The target is an acetyltransferase (GNAT) domain-containing protein from Nitrobacteraceae.

Target sequence: MFVRLPLEEELGTFVELARMAMAESYPDEPFSEQAAAATFRRYLDTAAPTFFFCDDRGRVAGVLQATISAFDFSDGIFTTLCGTFVHPDYRGTRAAALLIAEFCRWSDRLGAVKSTGGNDNRLTTERTTRLLGHFGFERVGAFVTRKRGA

Starting minibinder sequence: MKKKKKKKKKKEITEEKILKNLIEHLLEIAINIKEKLEKSDDEKDRKGMKKAIKEVEKQIRKVIKKLEKIKKKRK

This is the structural model for those sequences.
């Protein structure tokens, strides 16, 4: 198992992983193949957002999405762990840990002053929180959301 | 005027630093895959690793292009 970048020819694999991840994270939101494909093409062109794949002997075991942001009132940057999705066949493996470790190295090498994560309370489990804790993440607040019209 | 010009120049220098550090990280990814490639004797696995290295090299070239654009604007 090792972490790598998605290959240009892996658009189909990326879209299917995104479909599965979206279905888990936001089951009430429609998935768009066109939006997923556009996101992957932006990654290929600009590395923004950035994606890491966990490779197990040629099979993609998981994906991590990351972004870089600038502070509005400071000179520093921060990074965001936007999400991690492990294929169901690889749950209980080291795939998530390898992806998060790569994110941390990437963030540190970029000189980010902090990293943030946990963008959906329904995906943040006790296991996920404990795993992130091993990498130095601390729970610092609560996410709040508001649906349109609520 | 001097504040606005100095802030724009500092932002460009910061972006240059980020891109240089990104290149170093991409090189580390490529080195790690090359080390795994040297230890692998499975032809399919080796072919996949070679493709992964090639993709990292593409990303490095794209980042270098961005870096050159920023430097050209400073001159």

All structures and changes in binding described here came from computation, not from measurement.

The first design carried K10Q+I29A, both in the binder's first helix, and it ranked lower than the start. K10 had formed a salt bridge with the target's D75, which the neutral glutamine only grazed. I29 had lightly touched the target's L5, F52 and E102, whereas the shorter alanine made no lasting contact. Either the lost charge pair or the lost bulk could have been responsible, and neither mutation was kept.

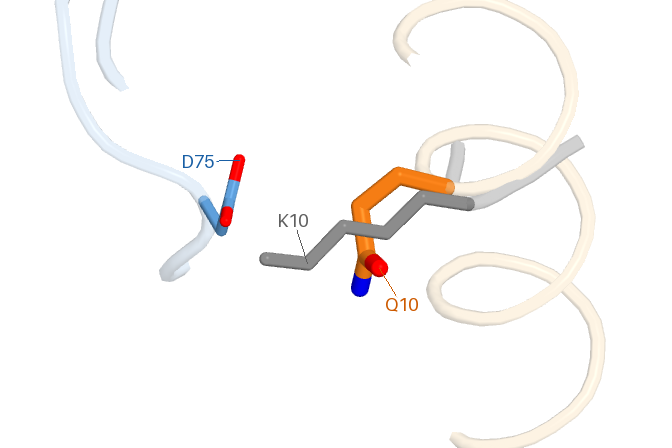
Binder mutation K10Q beside the target's D75, with the old side chain in gray, the new one in orange and target residues in blue. Each close-up shows one of several predicted models, with close polar atoms joined by dashes; a bond that most other predictions lack is treated as absent in the text.

With K62H, in the binder's second helix, predicted affinity fell. The lysine had donated a hydrogen bond to the backbone of the target's L44. With histidine there, the binder could not be placed reliably on the target, so no new contacts were available to explain the drop. The start remained the best design so far.

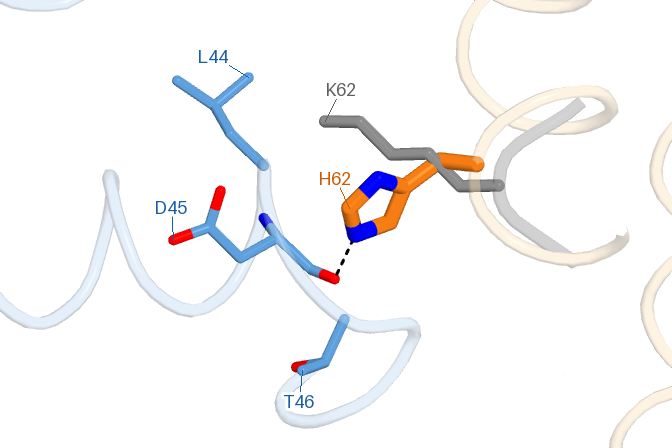
Binder mutation K62H with the target's L44, D45 and T46.

N21Y+V56M+Q59F ranked lower than the start. The binder's N21 had hydrogen-bonded to the backbone of the target's R109, while its V56 and Q59 both rested against the target's L5. All three replacements were larger and may have crowded the interface, but the modelled complex was too uncertain to show this or to single out one mutation. The set was dropped.

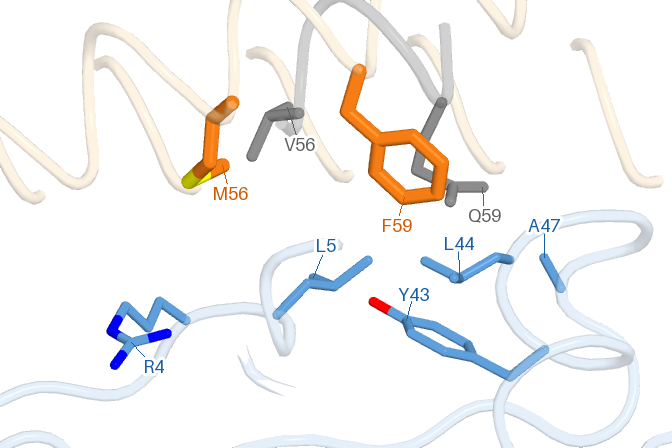
Binder mutations V56M and Q59F with the target's R4, L5, Y43, L44 and A47.

G48M, in the second helix, raised predicted affinity sharply. The glycine had made no persistent contact, while the methionine reached the target's R4 and L7. Its long, flexible side chain probably filled empty space against the leucine and the nonpolar stem of the arginine, and methionine also suits a helix better than glycine does. Elsewhere, the binder's N21 traded its hydrogen bond to the target's R109 backbone for contact with L110. This became the best design so far.

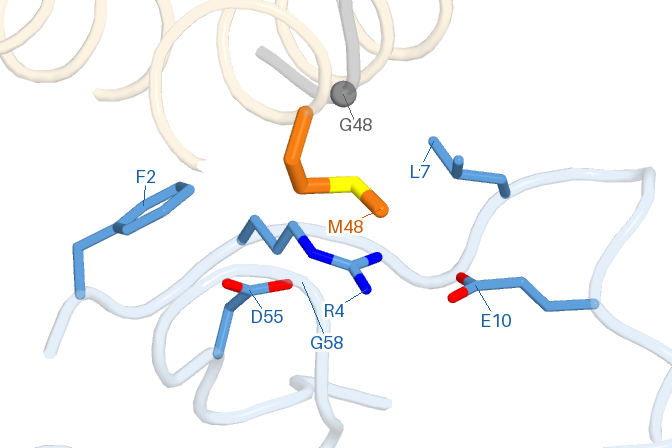
Binder mutation G48M with the target's F2, R4, L7, E10, D55 and G58.

Adding I33H+E55F produced a design that ranked higher again. In the first helix, H33 kept the isoleucine's contact with the target's F2 and also reached R4. In the second, E55 had touched the target's L7 and hydrogen-bonded to the backbone of E8. F55 gave up that bond but lay against the target's L5, L7, E8 and L44, a leucine-rich patch that plausibly suits an aromatic ring better than a carboxylate. The binder's M48 shifted from the target's L7 toward F2, and its D42 and K44 met the target's R57. Both mutations were carried forward.

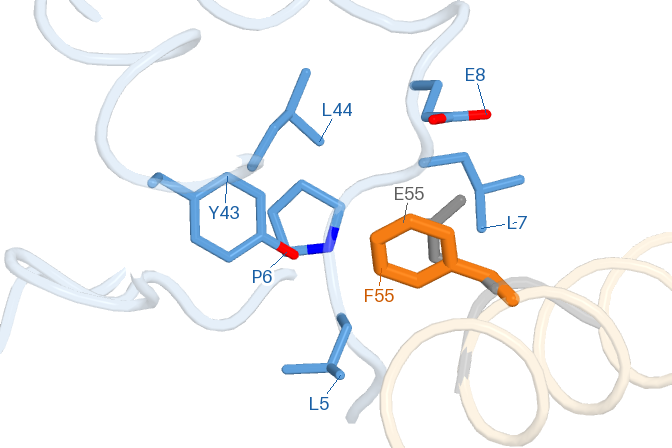
Binder mutation E55F with the target's L5, P6, L7, E8, Y43 and L44.

H33I+M49R left predicted affinity about level with the best design so far. Restoring isoleucine at binder position 33 removed the contact with the target's R4 but preserved the one with F2. Arginine at 49 leaned on that same F2 as methionine had, presumably through its nonpolar stem. The result hinted that F55 mattered more than H33 in the previous gain, although the accompanying M49R prevented a clean test. The pair was not adopted.

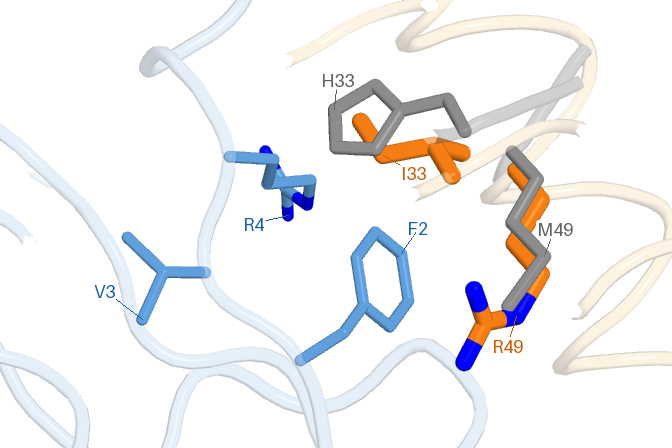
Binder mutations H33I and M49R with the target's F2, V3 and R4.

The design with T14I+K36N+V56T ranked about the same and was set aside. Binder position 14 only skimmed the target's D75 and I77, whether it held threonine or isoleucine. N36 lost the lysine's faint contact with the target's F2, while T56, similar in shape to valine, settled a little more firmly against the target's L5. These were marginal contacts to begin with, which may be why altering them mattered little.

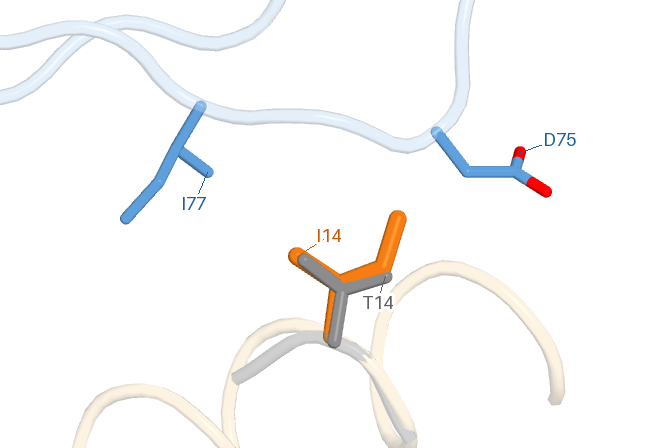
Binder mutation T14I with the target's D75 and I77.

Predicted affinity fell steeply with I18M+N21L+F55Y. The binder's I18 had nestled against the target's I68 and I77, but methionine only brushed I68 and L110. L21 still touched the target's L110, yet its hydrocarbon side chain could not make the hydrogen bond that N21 by then formed with that residue's backbone. Y55 retained the target's L5 and L7 but lost E8 and L44, perhaps because the added hydroxyl displaced the ring. With contacts weakened at every mutated site, the fall could not be assigned to one, and all three were discarded.

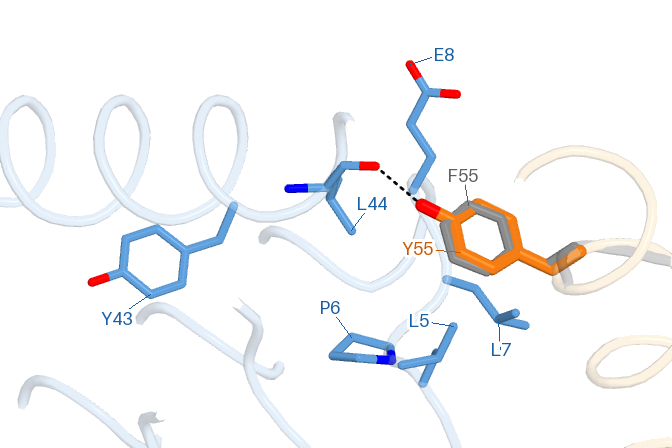
Binder mutation F55Y with the target's L5, P6, L7, E8, Y43 and L44.

N32A, in the first helix, made no appreciable difference to the ranking. Neither asparagine nor alanine held a contact with the target, so there was apparently little to gain or lose at the interface. The binder kept N32.

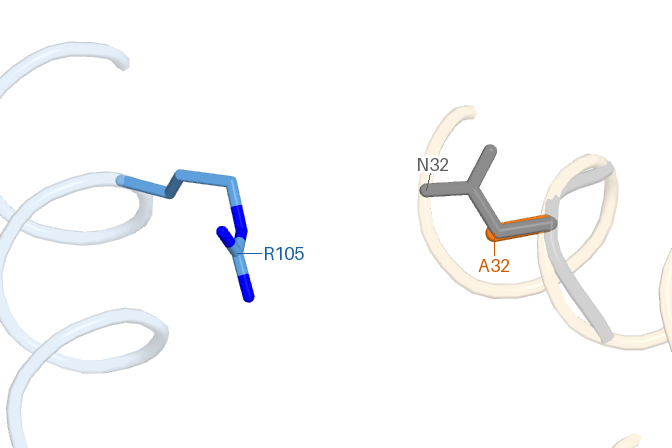
Binder mutation N32A with the target's R105.

On its own, I18S ranked lower than the best design so far. The small, polar serine lost the isoleucine's contacts with the target's I68 and I77 and made only a glancing one with L110. This isolated the value of binder position 18. Together with the poor fit of methionine there, it suggested that this hydrophobic spot favors isoleucine's branched shape as well as its bulk. I18 stayed.

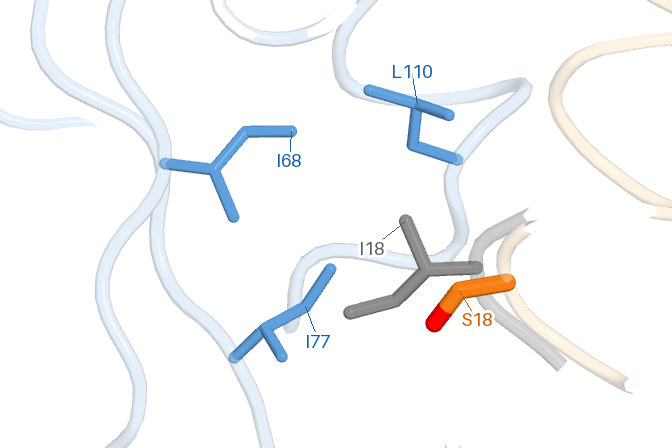
Binder mutation I18S with the target's I68, I77 and L110.

With H25Y+I29L+I31Q, all in the first helix, predicted affinity rose. The binder's H25 had hydrogen-bonded to the target's E102 and R109 and lain against W106 and R109. Tyrosine lost the bond to R109 but kept the one to E102, and its larger ring spread across E102, R105, W106 and R109 on the target's helix. L29 made firm contact with the target's L5, where isoleucine had merely grazed E102. Binder position 31 stayed clear of the target before and after. Fuller packing at 25 and 29 was the likely source of the gain, though the mutations were not tested separately. All three entered the best design so far.

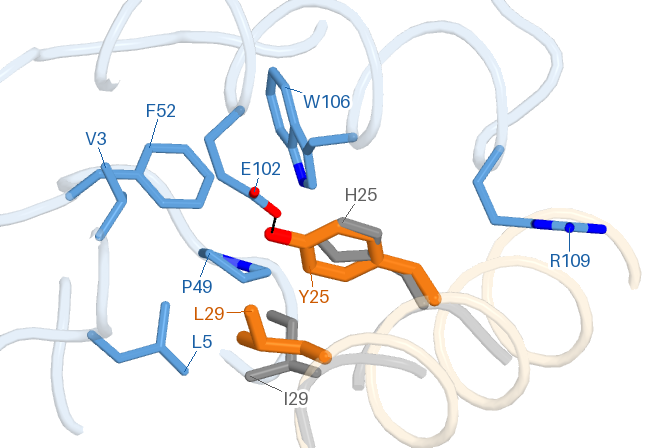
Binder mutations H25Y and I29L with the target's V3, L5, P49, F52, E102, W106 and R109.

The design bearing K58R ranked level with the best design so far. Arginine in the second helix formed the same salt bridge with the target's E8 as lysine had, so either positive side chain seemed to serve. The binder's F55 also gained contact with the target's Y43, to no evident benefit, and K58 was retained.

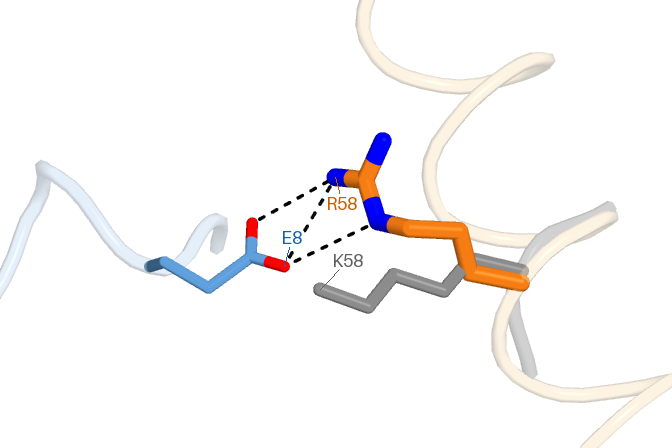
Binder mutation K58R with the target's E8.

E24D+L26M+K62L left predicted affinity essentially unchanged. Binder position 24 remained out of contact, and M26 brushed only the target's A47, where leucine had also brushed L5 and P49. L62 exchanged the lysine's hydrogen bond to the target's L44 backbone for nonpolar contact with A47, while the binder's K66 gained a hydrogen bond to the backbone of the target's T46. Gains and losses along this target loop may have cancelled out, and the mutations were not kept.

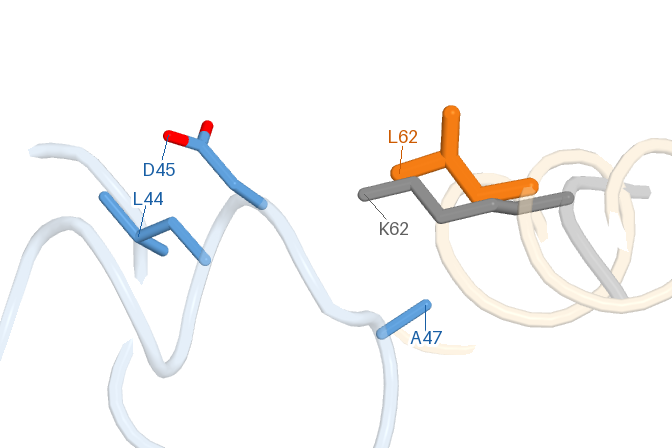
Binder mutation K62L with the target's L44, D45 and A47.

For L22S+D42Q+Q59I, the ranking again held steady. The binder's L22 had been tucked against the target's A47, A48, P49 and L110. Serine kept only the A48 contact but added a hydrogen bond to the A47 backbone, and the binder's Y25 and L26 moved onto the target's P49, possibly making up for the missing leucine. Q42, in the loop between the binder's helices, loosened contact with the target's R57, and binder position 59 stayed at the fringe of the interface. None was carried forward.

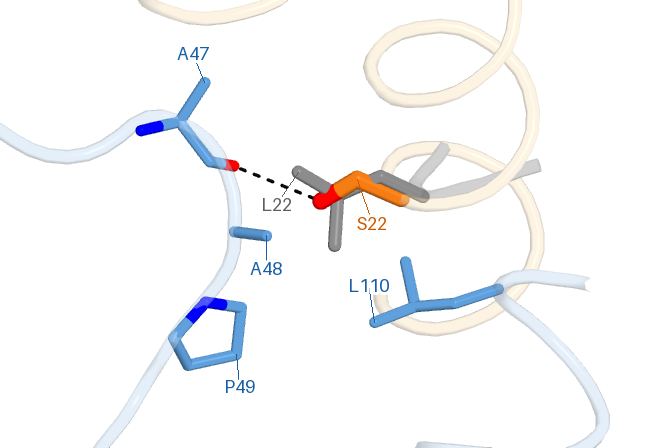
Binder mutation L22S with the target's A47, A48, P49 and L110.

E24Q+E28Q+K62H neither raised nor lowered predicted affinity noticeably. Q24 made no contact, and Q28 lost the glutamate's salt bridge with the target's R109. H62 hydrogen-bonded to the side chain and backbone of the target's D45 in place of the L44 backbone, and the binder's K66 formed a salt bridge with that same aspartate, which may have offset the loss. K62H had ranked lower in the starting binder, so its effect appeared to depend on the surrounding sequence. The best design so far stood.

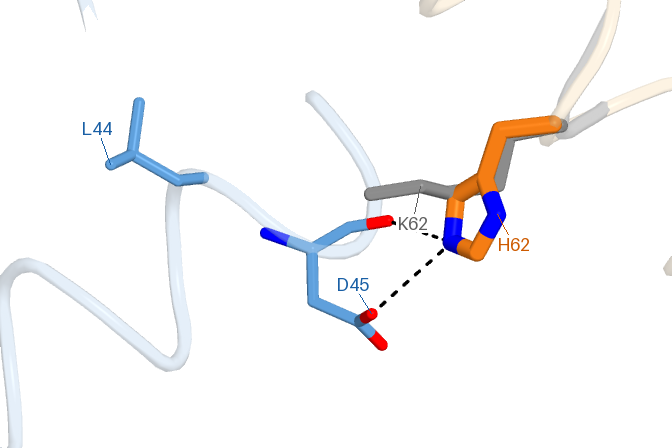
Binder mutation K62H with the target's L44 and D45.

E24G ranked on a par with the best design so far and was not adopted. The glutamate had no lasting contact, and glycine came only fleetingly near the target's R109. As with aspartate and glutamine before it, the residue at binder position 24 seemed to matter little.

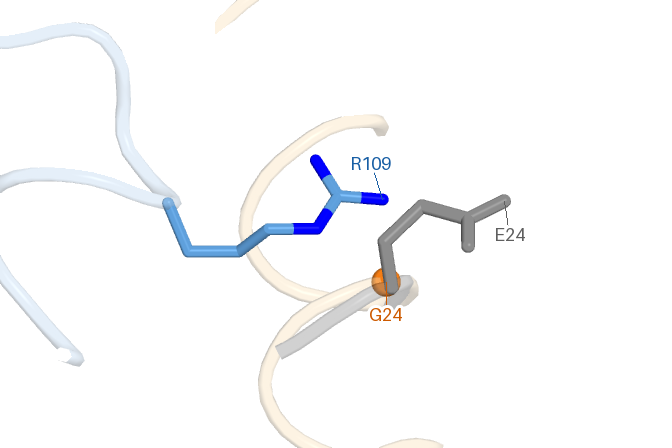
Binder mutation E24G with the target's R109.

With M48Y+M49V+K62H, predicted affinity stayed about where it was. The binder's M48 had by then been touching the target's F2, R4, D55 and G58, and tyrosine held on to only D55 and G58. V49 preserved the contact with the target's F2, which the binder's A52 now joined. The binder's H62 and K66 again engaged the target's D45, and its D42 formed a salt bridge with the target's R57. These additions may have balanced the narrower reach of Y48, but the set was not kept.

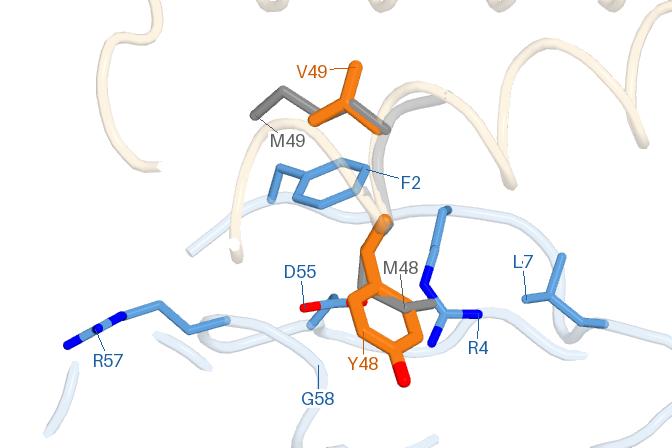
Binder mutations M48Y and M49V with the target's F2, R4, L7, D55, R57 and G58.

The best design overall carried H25Y+I29L+I31Q+I33H+G48M+E55F. It ranked far higher than the start, and its interface was predicted with confidence.

Final sequence: MKKKKKKKKKKEITEEKILKNLIEYLLELAQNHKEKLEKSDDEKDRKMMKKAIKFVEKQIRKVIKKLEKIKKKRK

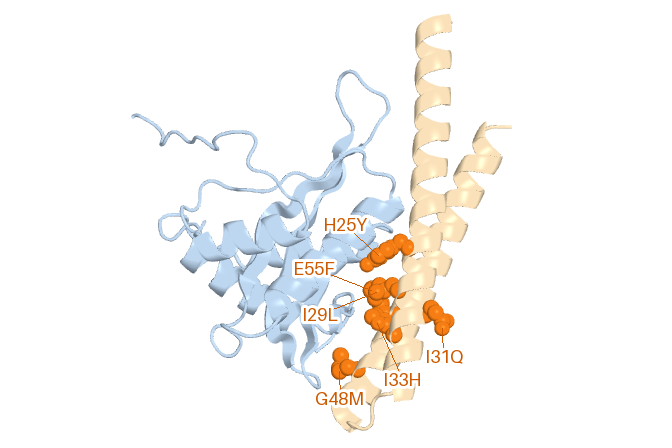
The final complex, with the target in pale blue, the binder in pale orange and side chains that differ from the start as orange spheres.

Against this target, the predictions favor a binder that covers nonpolar surface with both helices. The clearest case is binder position 48, where methionine in place of glycine gave a large predicted gain and ultimately lay against the target's F2, R4, D55 and G58. Phenylalanine at 55 suits the target's L5 and L7, tyrosine at 25 suits the helical face from E102 to R109, and leucine at 29 adds contact with L5, although each arrived alongside other mutations. Position 18 is best left as isoleucine, beside the target's I77.

Around these anchors, the favored design keeps polar partners: the binder's N21 for the target's L110 backbone, its K10 for the target's D75, and lysine or arginine at 58 for the target's E8. Binder positions 24, 32 and 49 tolerated the replacements tried, while the effect of changing 62 depended on context. The predictions argue against glycine at 48, a small polar residue at 18, and the combinations K10Q+I29A, N21Y+V56M+Q59F and I18M+N21L+F55Y. Extra bulk looked useful where it filled a gap or broadened an existing contact, and risky where it replaced a residue that already fitted.